Researcher: The target is a response regulator from Sphingomonas: MRNGYGNTILVVDDEERIRSIIGEHLDECGFKTVLACNGDDALLLVKKCPEIDLIITDVKMPGILNGFDFIESALASRPTLRTIIMSGFTDEAETRRHVAQRFLIKPFTMSYLENEVYGLLEIDS

The starting nanobody, numbered sequentially along its chain, is: QVQLVESGGGLVQAGGSLRLSCAVSGRTFSVKDMGWFRQAPGKEREFVAGIYLSIGMTYVADSAKGRFTISRDNAKNSVYLQMDSLKPEDTALYYCAARNDRVVDEAERPELFDYWGQGTQVTVSS

Computed backbone of the complex, before any changes:
């Protein structure tokens, strides 16, 4: 049985390959996924789609908002969102890691990401 | 377990082509990603190309971009590396590798692969 049924996840990353592998894996888990290429479009989706339960975002993206800025803005609008940031190892990322509920240092496996999603959504795995 | 067996290596003149095959056996349904690596004498093993099996999306090292193509045949549980416009610098032992879990970022790192073949030699003469 798919454990993610009934939950919608927003995935934000400017790299199509990364969006595709995360989206495919989460779909295999039973989640509905919404994809965005940048923080500005992602914020519009948060406003338009109240069914979004959890956000997964990269830090570095083209446009005005990086992933930290996007998460802060999304939470200001909807404080109940569950939040995951994906980042490479940098000093900036370490100082701002608290912005999201989970902070995943690349590289990581999809199984690791899946377990963090289940934990945030309180889904038995 | 998963077993990988490479074939198709050999001697070829510069400018020529070769097609490598990697046959996958054992628990094939558990394999998520596959890739090709190569190792020339005195050098470290380096990434050549990879494929996410379920979605068919590929990624290729800069040194091979435009010349090498990775592909799959799920019915035969096989992955291929088509190598065109070969150069003497491509001379190496070529390995097939696999893993049971997709990796976000740095997918080309050899330590992130679980299974390896024995390798097939490619020699490109000038």
């Amino acid at each position: 049985m798919r454990n993610g049924y009934g939950n919608t996840i927003l995935v934000v990353d400017d790299e199509e390959r990364i969006r595709s592998i995360i989206g495919e894996h989460l779909d295999e888990c039973g989640f509905k996924t919404v994809l965005a290429c940048n923080g500005d479009d992602a914020l519009l989706l948060v406003k338009k789609c109240p069914e979004i339960d959890l956000i997964i975002t990269d830090v570095k993206m083209p446009g005005i908002l990086n992933g930290f800025d996007f998460i802060e803005s999304a939470l200001a609008s909807r404080p109940t969102l569950r939040t995951i940031i994906m980042s490479g190892f940098t000093d900036e990322a370490e100082t701002r890691r608290h912005v999201a509920q989970r902070f995943l240092i690349k590289p990581f496996t999809m199984s690791y990401l899946e377990n963090e999603v289940y934990g945030l959504l309180e889904i038995d795995s | 377990q998963v077993q990988l067996v490479e074939s198709g290596g050999g001697l070829v003149q510069a400018g020529g082509s070769l097609r490598l095959s990697c046959a996958v056996s054992g628990r094939t349904f558990s394999v998520k990603d596959m890739g090709w690596f190569r190792q020339a004498p005195g050098k470290e093993r380096e990434f050549v190309a990879g494929i996410y099996l379920s979605i068919g999306m590929t990624y290729v090292a800069d040194s091979a971009k435009g010349r090498f193509t990775i592909s799959r045949d799920n019915a035969k549980n096989s992955v291929y590396l088509q190598m065109d416009s070969l150069k003497p610098e491509d001379t190496a032992l070529y390995y097939c590798a696999a893993r049971n879990d997709r990796v976000v970022d740095e997918a080309e790192r050899p330590e992130l692969f679980d299974y390896w073949g024995q390798g097939t030699q490619v020699t490109v003469s000038s």

Modeller: All structures here are model-generated, and the effects on binding are predicted from them, not measured.

Researcher: What does D105S in the binder's CDR3 do?

Modeller: Predicted binding is essentially unchanged. Serine rests against target Lys106 as aspartate does, which suggests that this contact does not need a negative charge. The starting design remains the current lead.

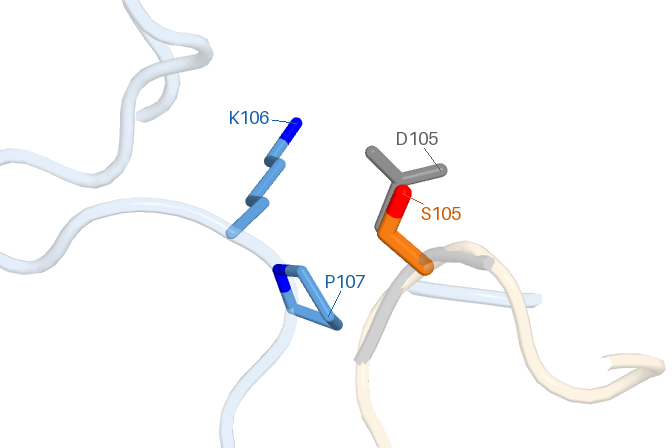
D105S beside target Lys106 and Pro107, with the old side chain gray, the new one orange and target residues blue. Dashes in these pictures mark polar contacts in a single prediction; some don't hold up in repeat predictions, and the text doesn't count them.

Researcher: And E106W, one position along?

Modeller: It is predicted to bind worse and is dropped. Glutamate lies against target Pro107, whereas the bulky tryptophan finds no stable partner. New polar contacts form elsewhere, but binder Ile55 leaves target Ser20 and Glu24, and binder Val104 leaves target Ile18.

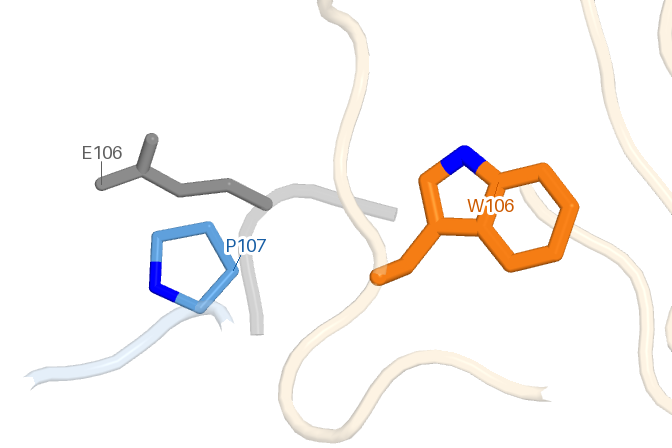
E106W beside target Pro107.

Researcher: How does D101S in CDR3 fare?

Modeller: Predicted affinity is far lower. Aspartate hydrogen-bonds to target Thr109 and Ser111, including the backbone of Ser111, while serine only grazes Thr109. A carboxylate can accept several hydrogen bonds at once, and the shorter hydroxyl side chain probably cannot span these partners. Asp101 stays.

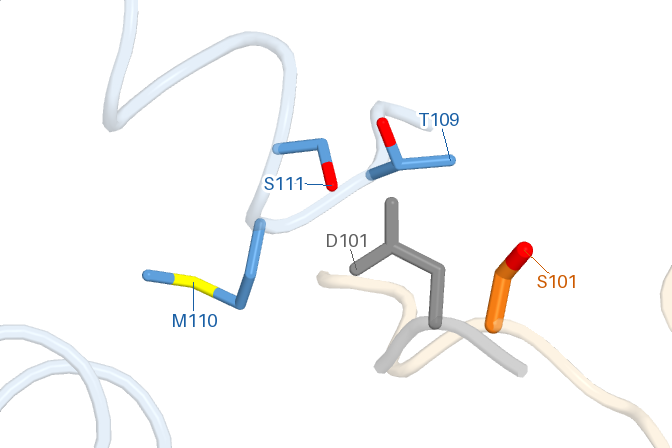
D101S with target Thr109, Met110 and Ser111.

Researcher: What about Y52L+V103S, in CDR2 and CDR3?

Modeller: The pair is far inferior by the score and is discarded. Binder Tyr52 touches target Arg17 and Ile21, but leucine reaches only Ile21. Binder position 103 merely brushes the target as either residue. Binder Asp105 and Glu106 also lose their contacts with target Lys106 and Pro107, although CDR3 gains polar links to Arg17. This step cannot separate the two replacements.

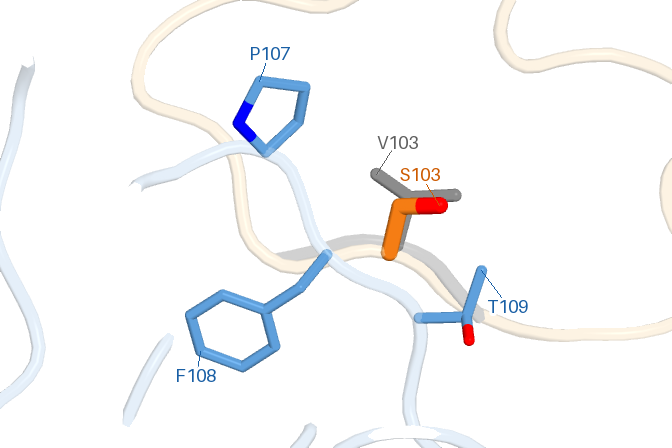
V103S near target Pro107, Phe108 and Thr109.

Researcher: And Y52L+L112I, with a different CDR3 partner?

Modeller: Predicted binding is greatly reduced, so the starting design stands. Binder Leu52 again misses target Arg17, and neither residue at binder position 112 has a lasting target contact. Losing the broad tyrosine ring is a plausible common cause, but Y52L never appears alone.

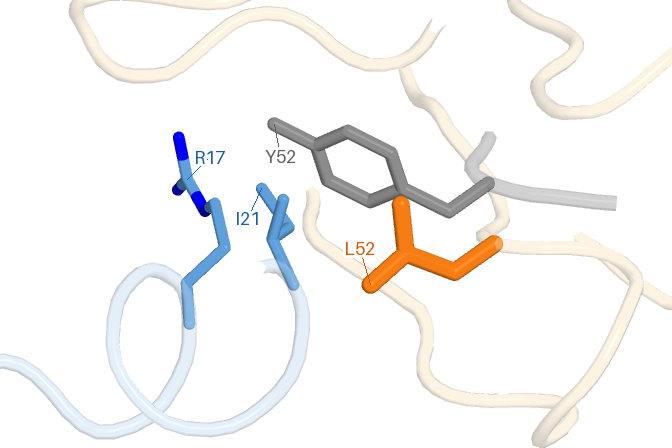
Y52L with target Arg17 and Ile21.

Researcher: What happens with L112Y?

Modeller: It is predicted to bind better and becomes the current lead. Tyrosine reaches target Pro107, which leucine does not engage. Aromatic rings often sit well against proline, and that may outweigh the lost hydrogen bond between binder Arg102 and target His25.

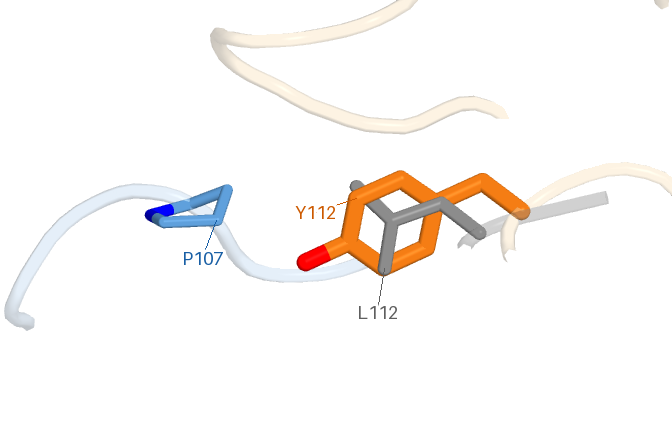
L112Y beside target Pro107.

Researcher: How does M57L in CDR2 compare with that lead?

Modeller: The two are about level by the score, and Met57 stays. Methionine touches target Glu16 and Arg17, while the branched leucine keeps only Arg17. The Glu16 contact therefore seems to contribute little.

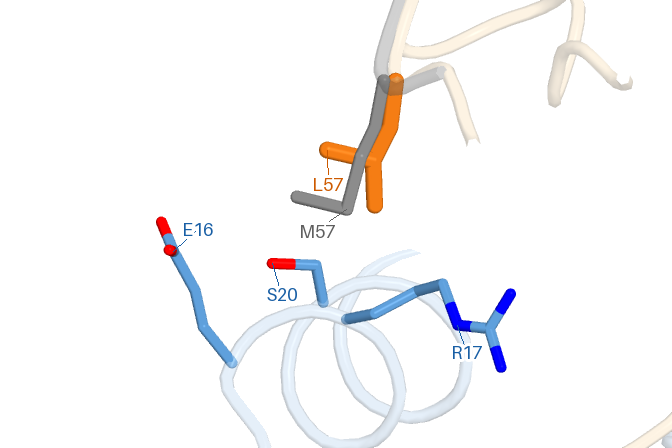
M57L with target Glu16, Arg17 and Ser20.

Researcher: What comes of V104W+E106M in CDR3?

Modeller: That design is predicted to bind far worse and is set aside. Binder Trp104 keeps valine's backbone hydrogen bond to target Phe108 and trades target Ile22 for Met86. Binder Met106 loses glutamate's contact with target Pro107, and CDR2 loses contacts with target Glu16, Arg17 and Glu24. The large indole may shift the binder as it fits into this hydrophobic patch, though either replacement could be responsible.

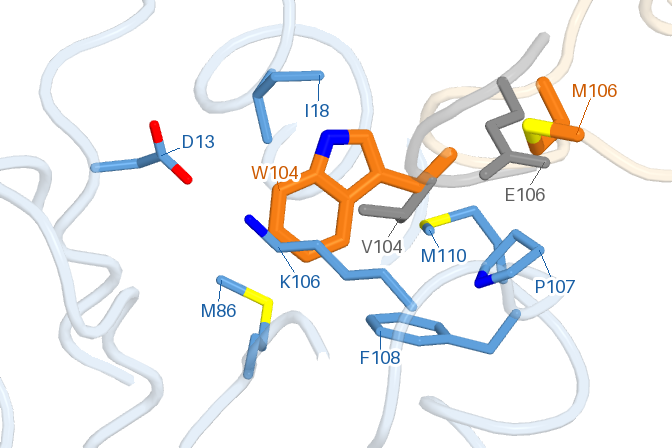
V104W+E106M with target residues including Ile18, Met86, Pro107 and Phe108.

Researcher: And Y112S?

Modeller: Predicted affinity hardly moves, and Tyr112 is retained. Serine gives up the contact with target Pro107 at no clear cost, so that contact alone does not explain tyrosine's advantage over leucine.

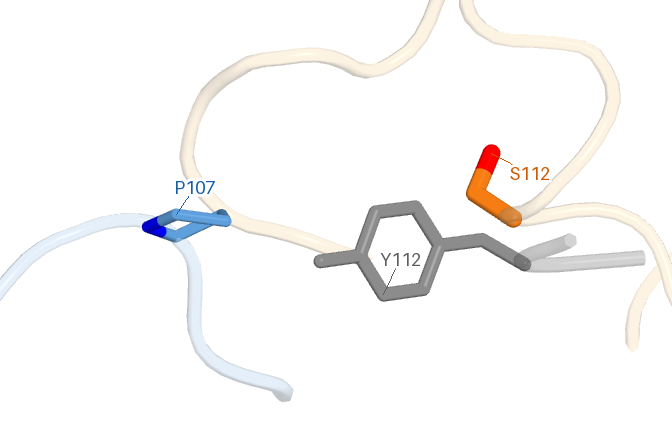
Y112S beside target Pro107.

Researcher: What does S54T+R102Y do, across CDR2 and CDR3?

Modeller: Predicted binding is improved, and both replacements join the current lead. Binder Ser54 only skims target Glu24 and Glu28, whereas threonine sits against Glu28 and hydrogen-bonds to it. Binder Tyr102 gives up arginine's salt bridge to Glu28 but preserves the packing against target Ile21 and Met110, along with the backbone hydrogen bond to Met110. Binder Glu108 also gains a salt bridge to target Arg17. An uncharged ring may suit those hydrophobic neighbours, but neither replacement can take the credit alone.

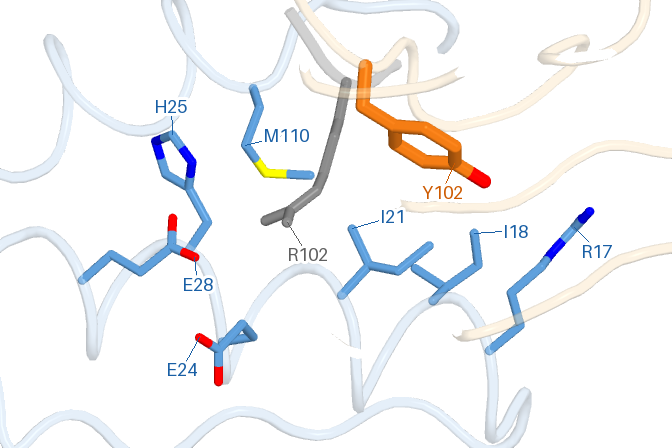
R102Y with target residues including Arg17, Ile21, Glu28 and Met110.

Researcher: How about D105E+E108Y in CDR3?

Modeller: This step is inferior by the score and is not kept. Binder Asp105 lies against target Lys106 and Pro107, while the longer glutamate makes only glancing contacts. Binder Tyr108 touches target Arg17 but cannot form glutamate's salt bridge. Either loss could matter, as could an accompanying reshuffle of CDR2 contacts.

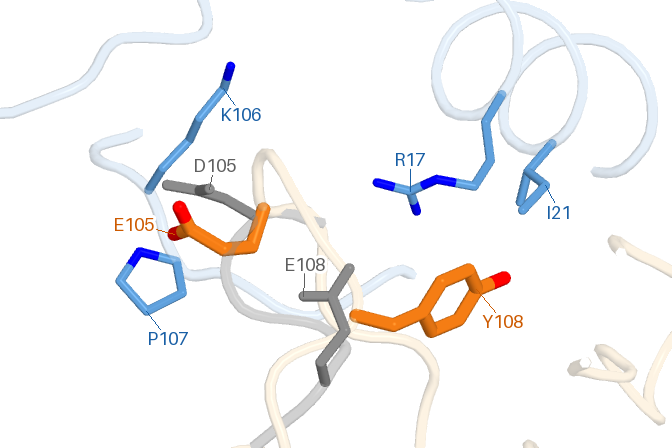
D105E+E108Y with target Arg17, Ile21, Lys106 and Pro107.

Researcher: What is the effect of I55L in CDR2?

Modeller: Predicted binding stays about the same, so Ile55 remains. Both isomers cover Ser20, Ile21 and Glu24 on the target helix, suggesting that the exact branching matters little. A new hydrogen bond from binder Tyr102 to target Arg17 brings no evident gain.

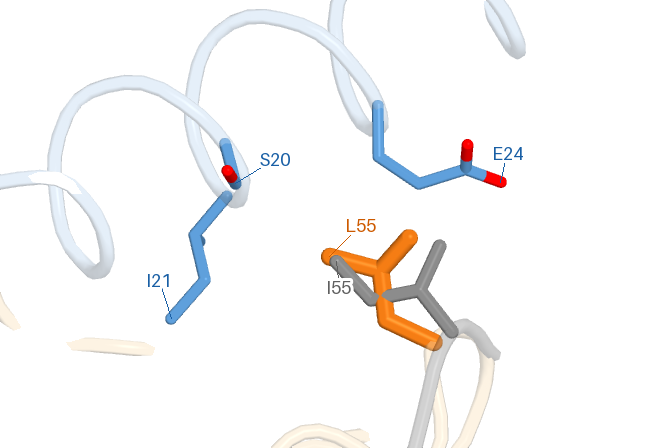
I55L with target Ser20, Ile21 and Glu24.

Researcher: And Y102L in CDR3?

Modeller: It is predicted to bind about equally well, and the current lead keeps Tyr102. Leucine maintains the contacts with target Ile21 and Met110, including the backbone hydrogen bond, while other contacts come and go. An aromatic ring thus appears unnecessary here if another hydrophobic side chain takes its place.

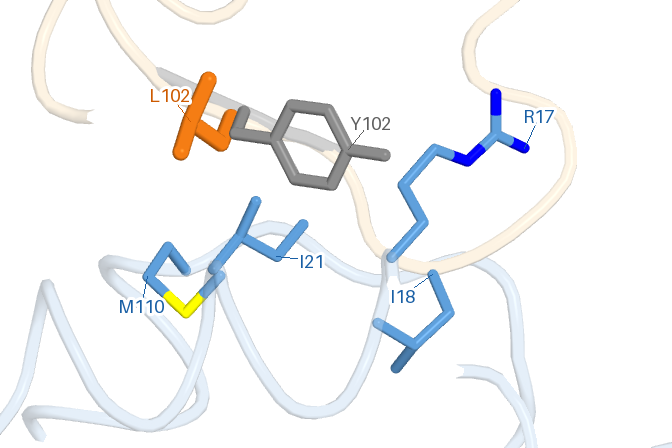
Y102L with target Arg17, Ile18, Ile21 and Met110.

Researcher: Where does Y112A come out?

Modeller: Predicted affinity is lower, so tyrosine stays. In the current lead, binder Tyr112 only brushes target Pro107, and alanine has no persistent contact. Binder Ile55 also loses target Ile21. Since serine is tolerated at this position in an earlier lead, the local contacts do not readily explain the drop.

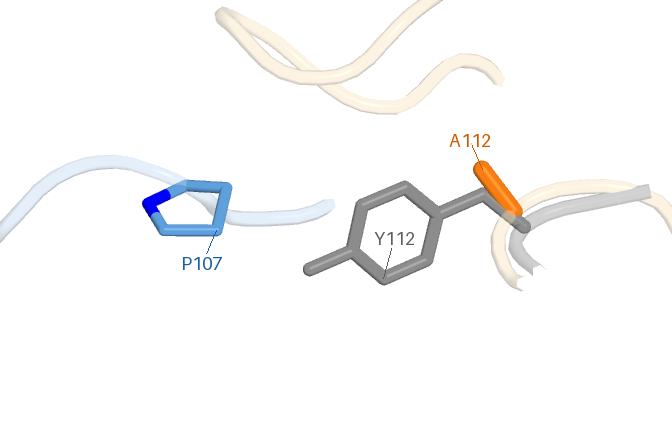
Y112A beside target Pro107.

Researcher: What about E108K in CDR3?

Modeller: Predicted binding is sharply reduced, and Glu108 stays. The salt bridge to target Arg17 disappears, and lysine finds no steady partner, plausibly because its positive charge is unwelcome near arginine. Binder Thr54 also loses its hydrogen bond to target Glu28, and binder Ile55 its contact with target Ile21.

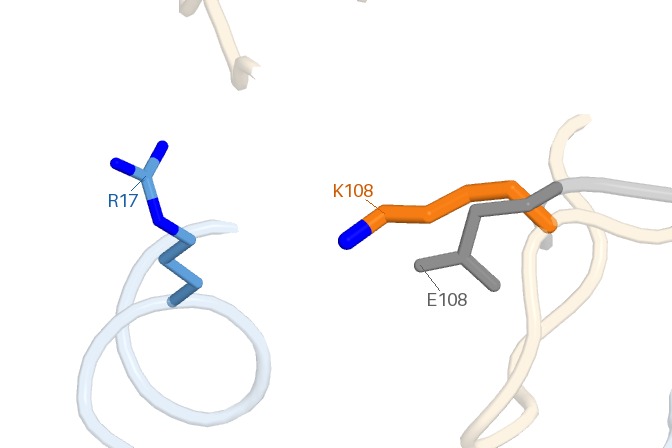
E108K beside target Arg17.

Researcher: And the combination Y52T+E108K?

Modeller: It is far inferior to the current lead by the score and is dropped. Binder Thr52 touches target Ile21 as tyrosine does, but the salt bridge to target Arg17 is again missing, and binder Asp105 comes near the like-charged target Glu15. E108K causes a large drop by itself, so this step says little about threonine.

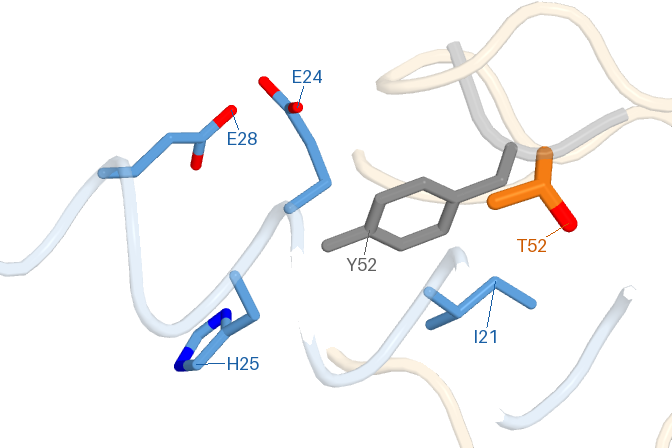
Y52T with target Ile21, Glu24, His25 and Glu28.

Researcher: How does Y59S in CDR2 fare?

Modeller: Predicted affinity is higher, making this the current lead. Tyrosine simply rests against target Arg17, while serine keeps contact and adds a hydrogen bond. Binder Tyr102 also hydrogen-bonds to Arg17, so the smaller side chain may let the arginine settle among polar partners. The gain comes even though binder Thr54 loses its hydrogen bond to target Glu28 and binder Asp105 leaves target Lys106.

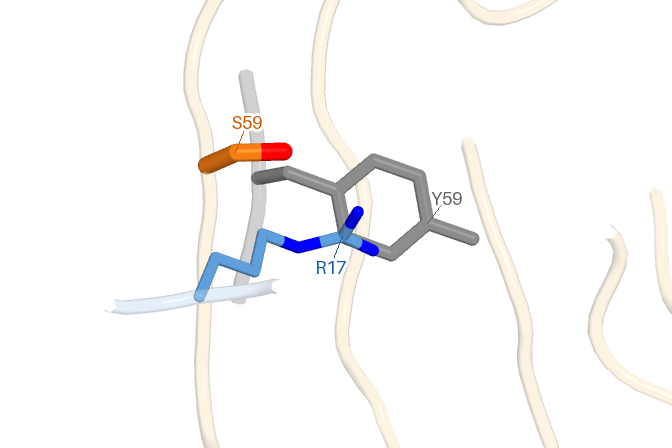
Y59S beside target Arg17.

Researcher: Which design is best overall?

Modeller: The one carrying S54T+Y59S+R102Y+L112Y. It is predicted to bind far better than the start, and its interface is modelled with confidence. Its sequence is: QVQLVESGGGLVQAGGSLRLSCAVSGRTFSVKDMGWFRQAPGKEREFVAGIYLTIGMTSVADSAKGRFTISRDNAKNSVYLQMDSLKPEDTALYYCAARNDYVVDEAERPEYFDYWGQGTQVTVSS

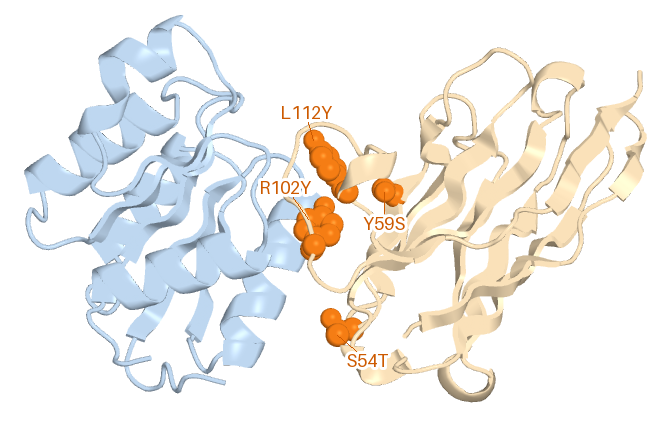
The whole final complex, with the target pale blue, the binder pale orange and the side chains that differ from the start as orange spheres.

Researcher: What does this target want from a binder?

Modeller: The predictions favor acidic and hydrogen-bonding partners around target Arg17. In the final model, binder Asp33 and Glu108 form salt bridges with it, while binder Ser59 and Tyr102 supply hydrogen bonds. They also favor aspartate at binder position 101, beside target Thr109 and hydrogen-bonded to Ser111 and the Met110 backbone.

Target Ile21 is covered by binder Tyr52, Ile55 and Tyr102, with leucine serving about as well at 55 or 102. Binder positions 102 and 104 hold CDR3 through backbone hydrogen bonds to target Met110 and Phe108. At binder position 112, tyrosine is favored over leucine and alanine, although serine matches it in an earlier lead.

The clearest things to avoid in the binder are lysine at 108 and shortening Asp101 to serine, followed by tryptophan at 106. Shrinking Tyr52 or enlarging Val104 also looks risky, but that evidence comes only from paired replacements.